Biochemist: The target is a DUF1905 domain-containing protein from Archaeoglobus fulgidus: MKIVKPGRIWYKRTKKGELIPEKLLVDLPRTLSGKYSSVHAEIVYHGGSLLREGTVWNEKTAEVYIPVSIAKEMPGDEVEAEIQANGGELKVRFVVR

The starting nanobody, our first template, is: QVQLQESGGGLVQAGGSLRLSCTVSGRTSSTDFIGWFRQAAGKGREFVAAMSLNGGETYHTDSVKGRFTISKDSAKNTMYLQMNSLKPEDTAVYYCAHIKNEVTGGIEYYTINWGQGTQVTVSS

Predicted starting complex, target first:
Amino acid sequence: MKIVKPGRIWYKRTKKGELIPEKLLVDLPRTLSGKYSSVHAEIVYHGGSLLREGTVWNEKTAEVYIPVSIAKEMPGDEVEAEIQANGGELKVRFVVR
Amino acid sequence: QVQLQESGGGLVQAGGSLRLSCTVSGRTSSTDFIGWFRQAAGKGREFVAAMSLNGGETYHTDSVKGRFTISKDSAKNTMYLQMNSLKPEDTAVYYCAHIKNEVTGGIEYYTINWGQGTQVTVSS
């Protein structure tokens, strides 16, 4: 069963002081906290979609790095995260609008 | 949460000028930035310029350096983007942005609260 939650974008500041998208994140529901160390992520945006492996940090936040090649294509307005877990595998589909 | 109100967009001929305004209300931190991003049709939202709320240092992306200037009027809680020597490639929706500084585990990162956007169209 899918669990849908708001995700978010974290930005980094470059050496020249510019802000670029770096990561997509979602806090996992309590029922999944502490059960996973990695995540199979999909990033969906205006320009298409791609699959990437991510991590779960602090036992509760799933994250995936945004490839540099698509970072400037991120619309940046809203992030929706669709979370699916099947015991051994955590998947998150990040829809960026 | 911060509220952002943009104004000043419009249609302008190439070589012309516009000044965008962003009135900022709500709680900010001295480690934050207020700035501008832009989004051309079918493209992502790209950084344009920002001002640090600690000391007022400014940053501009290379393509606008020397043409765009970010400034503030602290008495009115208003940030401005003065846009000179406009080119057709500057056509976009311009978003005021509250760039919130976050630190986790000694690592600095940012999240952004967006304004509603204002259209700037530069014709030849």
């Amino acid at each position: 069963m899918k669990i849908v939650k708001p995700g978010r974008i974290w930005y980094k500041r470059t050496k020249k002081g510019e802000l670029i998208p770096e990561k997509l994140l979602v806090d996992l529901p309590r029922t999944l906290s502490g059960k996973y160390s990695s995540v199979h992520a999909e990033i969906v945006y205006h320009g298409g979609s791609l699959l990437r492996e991510g991590t779960v940090w602090n036992e509760k936040t799933a994250e995936v790095y945004i490839p540099v090649s698509i970072a400037k294509e991120m619309p940046g307005d809203e992030v929706e995260a669709e979370i699916q877990a099947n015991g051994g595998e955590l998947k998150v589909r990040f829809v960026v609008r | 949460q911060v509220q952002l109100q943009e104004s000043g967009g419009g249609l302008v001929q190439a070589g012309g000028s516009l000044r965008l305004s962003c009135t900022v209300s709500g709680r900010t931190s001295s480690t934050d930035f207020i700035g501008w991003f832009r989004q051309a049709a079918g493209k992502g939202r790209e950084f344009v310029a920002a001002m640090s709320l600690n000391g007022g240092e400014t940053y501009h992306t290379d393509s606008v350096k020397g043409r765009f200037t970010i400034s503030k009027d602290s008495a009115k809680n208003t940030m401005y983007l003065q846009m000179n020597s406009l080119k057709p490639e500057d056509t976009a929706v311009y978003y005021c942005a509250h760039i919130k500084n976050e630190v986790t585990g000694g690592i600095e990162y940012y999240t952004i609260n967006w304004g509603q956007g204002t259209q700037v169209t530069v014709s030849s």

Where do they meet?

Structural biologist: Mainly on the target's strands, around W10, Y11, R13, E18 and L19, and at K16 in a loop. The nanobody uses its CDRs and part of its framework, numbered sequentially along the chain. All structures and binding outcomes here are computed predictions, not measurements.

Biochemist: The first candidate has F to Y at position 33, Y to F at 109 and I to S at 112. How does it fare?

Structural biologist: It is a far poorer predicted binder, with no reliable binding mode. In the template, these residues touch target R13, W10 and Y11, respectively. Serine may cover Y11 poorly, but the mutations cannot be separated.

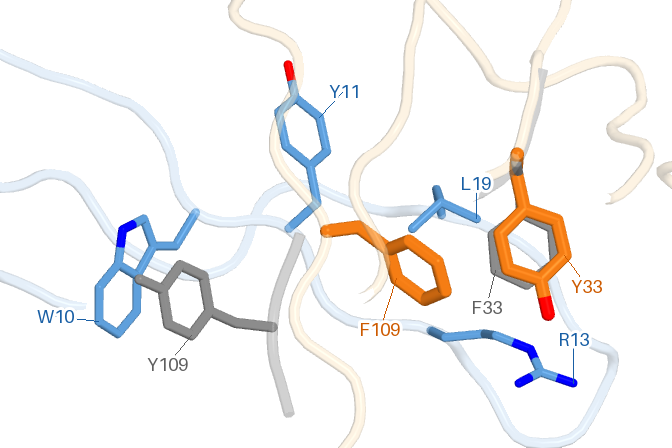
Y109F and F33Y overlaid on the template pose near target W10, Y11 and R13, with old side chains gray, new ones orange and target residues blue. Only one of the repeated predictions is pictured each time, with dashes for its possible hydrogen bonds; the text counts only contacts that most of the models share.

Biochemist: What about F to Y at position 33, I to E at 99 and E to L at 102?

Structural biologist: Together they are predicted to be beneficial, and become the template. In CDR1, Y33 still lies against target R13. In CDR3, E99 keeps isoleucine's contact with target L19 and adds a salt bridge to R13, while L102 meets target W10, where glutamate had no stable partner. Charge pairing and nonpolar packing plausibly outweigh the hydrogen bonds lost from binder R45 and Y59.

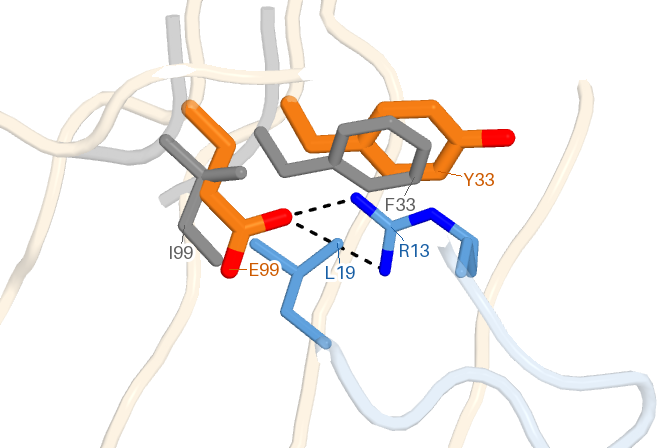
I99E and F33Y with target R13 and L19.

Biochemist: And L to V at position 102, Y to D at 109 and I to N at 112?

Structural biologist: Affinity is expected to fall sharply, and the model cannot place the nanobody with confidence. All three shrink or add polarity to CDR3 side chains that cover target W10, Y11 and L19, possibly leaving that surface bare.

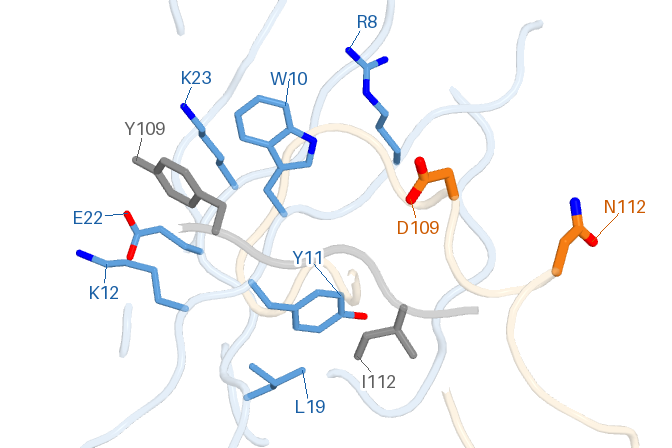
Y109D and I112N overlaid on the template pose near target W10, Y11 and L19.

Biochemist: I to W at position 112 alone?

Structural biologist: That is predicted to be strongly deleterious, leaving no dependable pose. Isoleucine nestles against target Y11 and L19, where an indole is probably too bulky.

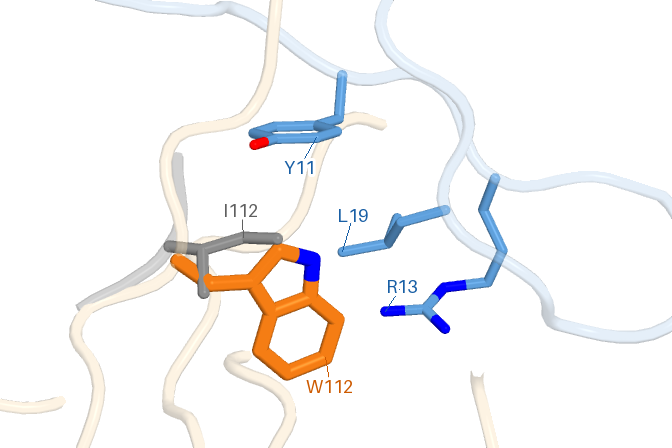
I112W overlaid on the template pose beside target Y11 and L19.

Biochemist: What does L to G at position 102 do?

Structural biologist: It is expected to reduce affinity. Glycine gives up leucine's contact with target W10, and binder Y109 loses target K12, E22 and K23. Leucine may therefore steady the loop as well as cover W10.

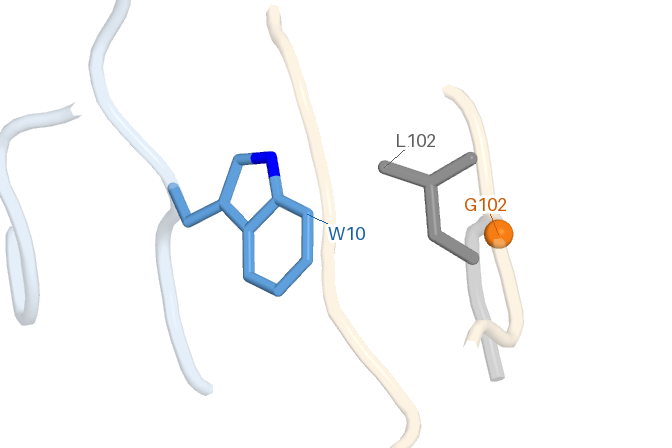
L102G beside target W10.

Biochemist: And Y to R at position 109?

Structural biologist: This candidate is expected to be a weaker binder. Tyrosine spans target W10, K12, E22 and K23. Arginine gains a salt bridge to E22 but loses K12 and brings its positive charge near K23, which may cancel the gain.

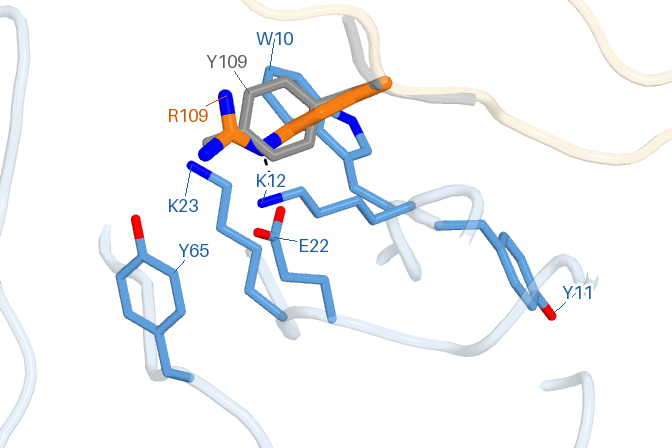
Y109R among target W10, K12, E22 and K23.

Biochemist: Take Y to I at position 33, Y to F at 59 and Y to W at 109.

Structural biologist: That is a much poorer predicted binder. I33 and W109 keep their predecessors' partners, F59 in CDR2 loses target K16, and framework W114 loses a hydrogen bond to target D77. These modest shifts do not fully explain the drop.

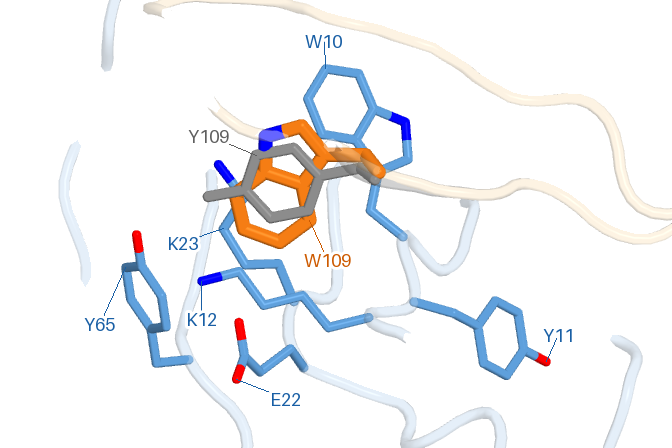
Y109W among target W10, K12, E22 and K23.

Biochemist: How about Y to F at position 33, A to E at 50 and L to F at 102?

Structural biologist: The set is predicted to be deleterious. F33 and F102 retain target R13 and W10. In CDR2, E50 forms a salt bridge to R13, which alanine only grazed, but binder Y59 loses R13 and Y109 loses target E22. A second acid may disturb the packing there, though no mutation is isolated.

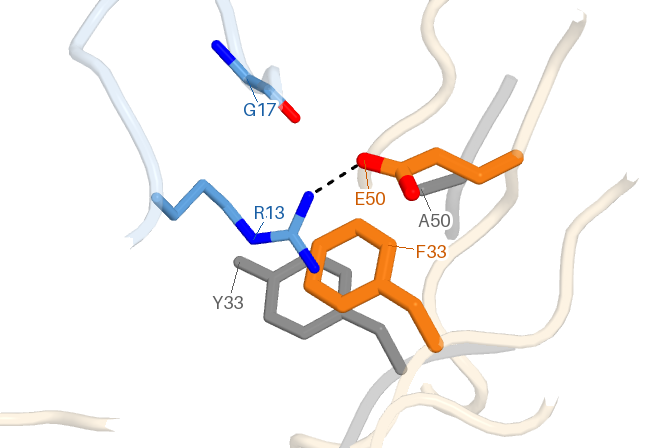
A50E and Y33F near target R13 and G17.

Biochemist: Y to N at position 33, L to M at 102 and T to A at 104?

Structural biologist: These are predicted to be neutral overall, so the template stays. N33 largely withdraws from target R13, while M102 and A104 preserve the contacts with W10. Methionine seems a reasonable nonpolar substitute for leucine.

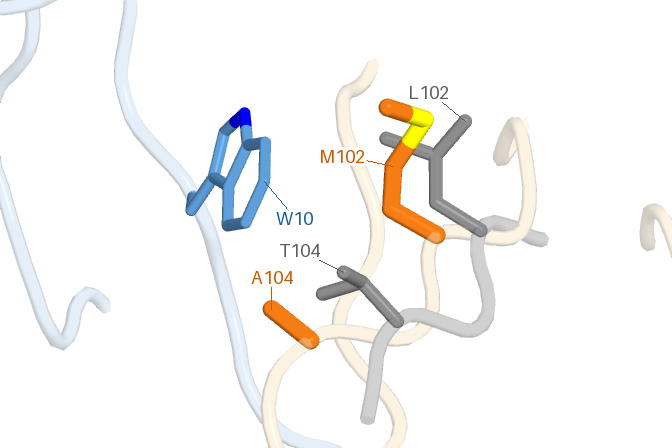
L102M and T104A beside target W10.

Biochemist: What happens with E to N at position 99?

Structural biologist: It is expected to reduce affinity greatly, and the pose becomes uncertain. Asparagine is shorter and uncharged, so it cannot form glutamate's salt bridge to target R13 and may also fall short of L19.

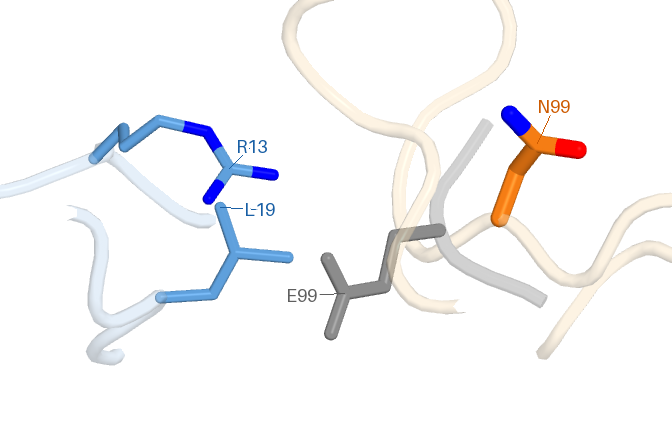
E99N near target R13 and L19.

Biochemist: I to R at position 112?

Structural biologist: Expect a far weaker binder, without a credible predicted pose. A long, charged side chain probably suits the nonpolar surface of target Y11 and L19 much less than isoleucine does.

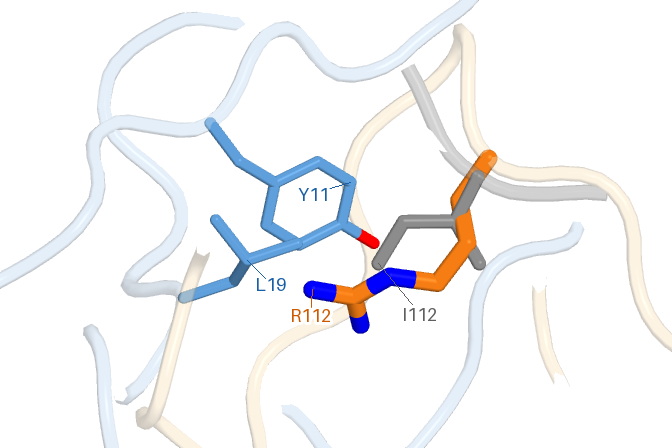
I112R overlaid on the template pose beside target Y11 and L19.

Biochemist: Consider L to W at position 102, Y to H at 110 and I to F at 112.

Structural biologist: The combination is predicted to be highly deleterious, and no clear arrangement emerges. The template's Y110 makes a backbone hydrogen bond with target Y11 and rests against R13 and L19. Histidine may fill that space poorly, or the new rings at 102 and 112 may crowd the interface.

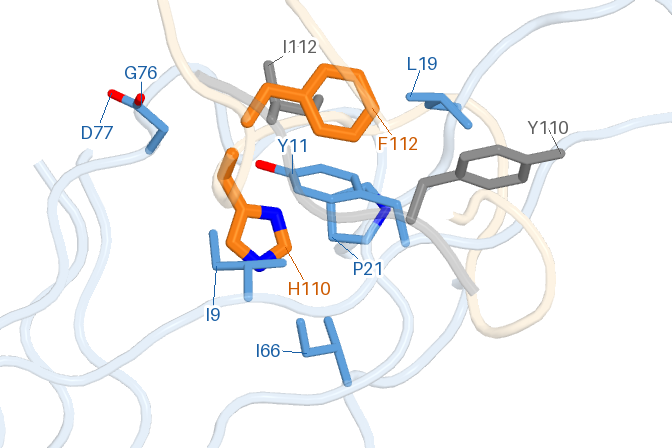
Y110H and I112F overlaid on the template pose near target Y11 and L19.

Biochemist: And L to F at position 102, Y to E at 109 and Y to A at 110?

Structural biologist: This is a far poorer predicted binder, with its placement unresolved. Removing both tyrosines likely strips away packing across target W10, R13 and L19, even though alanine could in principle keep the backbone bond.

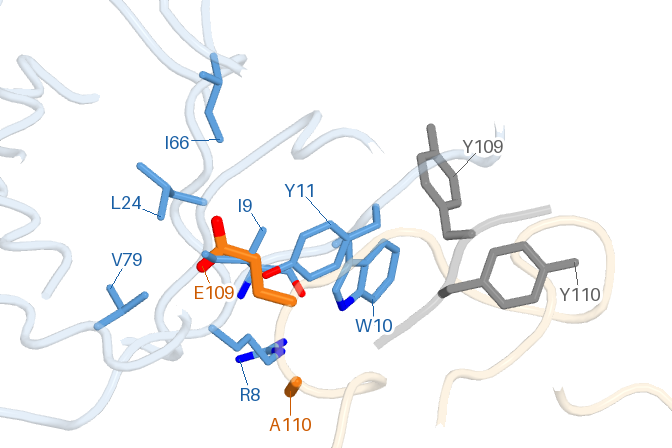
Y109E and Y110A overlaid on the template pose near target W10 and Y11.

Biochemist: What about T to Q at position 111?

Structural biologist: It is expected to enhance affinity, and this candidate becomes the template. Threonine, in CDR3, simply lies against target W10. Glutamine keeps that contact and adds a hydrogen bond to W10, presumably through its longer reach.

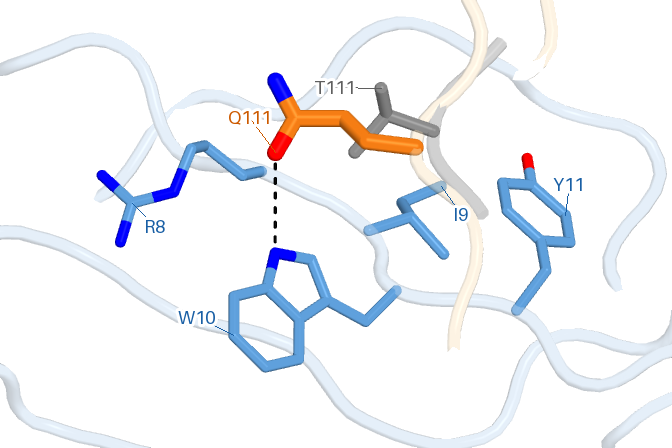
T111Q beside target I9, W10 and Y11.

Biochemist: Y to V at position 33, Y to R at 59 and Y to S at 109?

Structural biologist: Predicted affinity drops steeply, with no trustworthy pose. Two of these tyrosines contact target R13, and the third spans W10 and its neighbours. Losing their rings may matter, as may placing arginine near target R13 and K16.

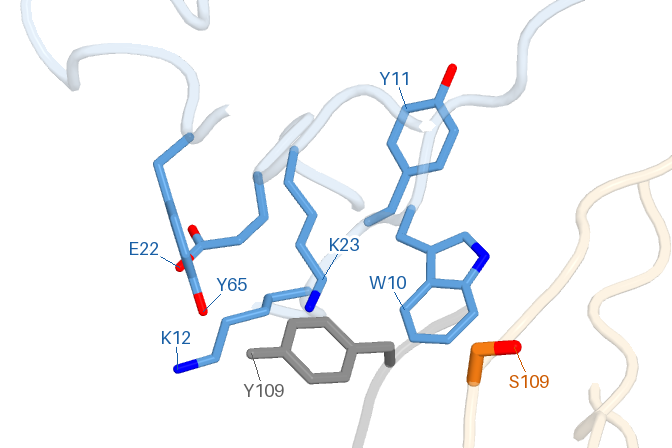
Y109S overlaid on the template pose near target W10, K12, E22 and K23.

Biochemist: Q to Y at position 111?

Structural biologist: That is predicted to be severely deleterious, leaving the binding mode in doubt. A rigid ring probably cannot reproduce glutamine's fit and hydrogen bond with target W10.

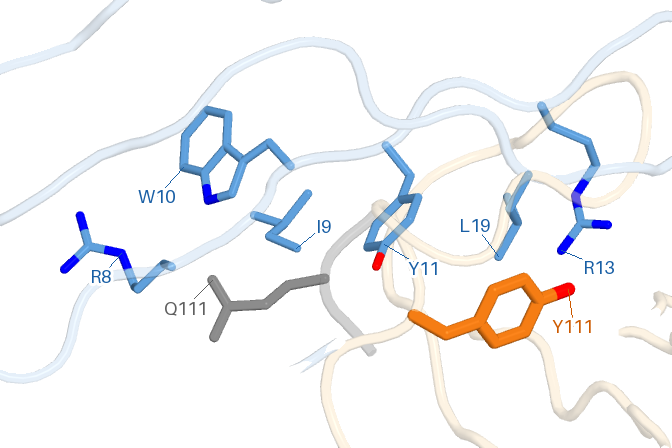
Q111Y overlaid on the template pose near target I9, W10 and Y11.

Biochemist: And Y to L at position 33, Y to F at 59 and Q to Y at 111?

Structural biologist: It is expected to be a much weaker binder. L33 only skims target R13, F59 loses K16, and Y111 leaves W10 to brush I9. The mutation at 111 may suffice to explain this, given its effect alone.

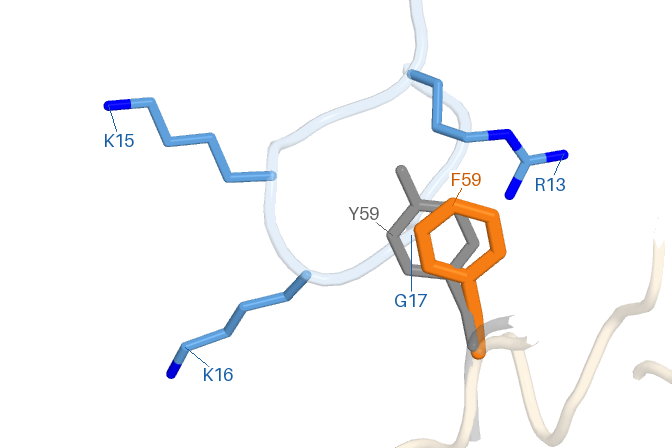
Y59F near target R13, K16 and G17.

Biochemist: Which design is best overall?

Structural biologist: The template carrying Y33, E99, L102 and Q111, a far better predicted binder than the start: QVQLQESGGGLVQAGGSLRLSCTVSGRTSSTDYIGWFRQAAGKGREFVAAMSLNGGETYHTDSVKGRFTISKDSAKNTMYLQMNSLKPEDTAVYYCAHEKNLVTGGIEYYQINWGQGTQVTVSS

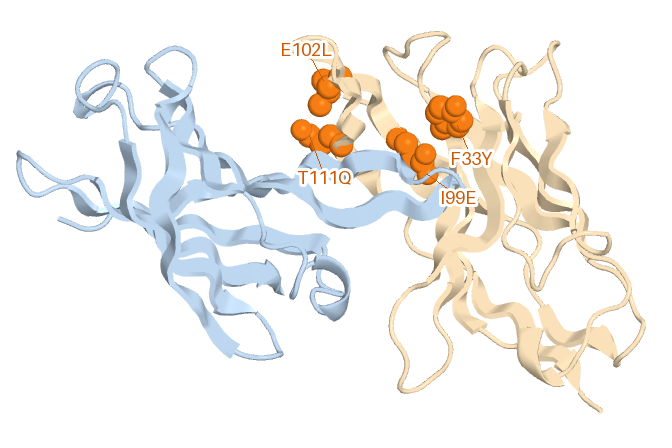
The final complex, with target pale blue, binder pale orange and side chains that differ from the start as orange spheres.

Biochemist: So what does this target want?

Structural biologist: The predictions favor a CDR3 fitted to target W10, Y11, R13 and L19. On the binder, that means glutamate at 99 to pair with R13, leucine or perhaps methionine at 102 to cover W10, glutamine at 111 to hydrogen bond with W10, and compact, nonpolar isoleucine at 112 against Y11 and L19. Tyrosines at 59, 109 and 110 supply broad contacts, though 59 and 110 change only in combinations, and position 33 appears more tolerant. Framework D62 and R45 add salt bridges to target K16 and D77.

The predictions argue against asparagine at 99, glycine at 102, arginine at 109, tyrosine at 111, and bulk or positive charge at 112. An extra salt bridge is not enough to improve a design when the surrounding packing suffers.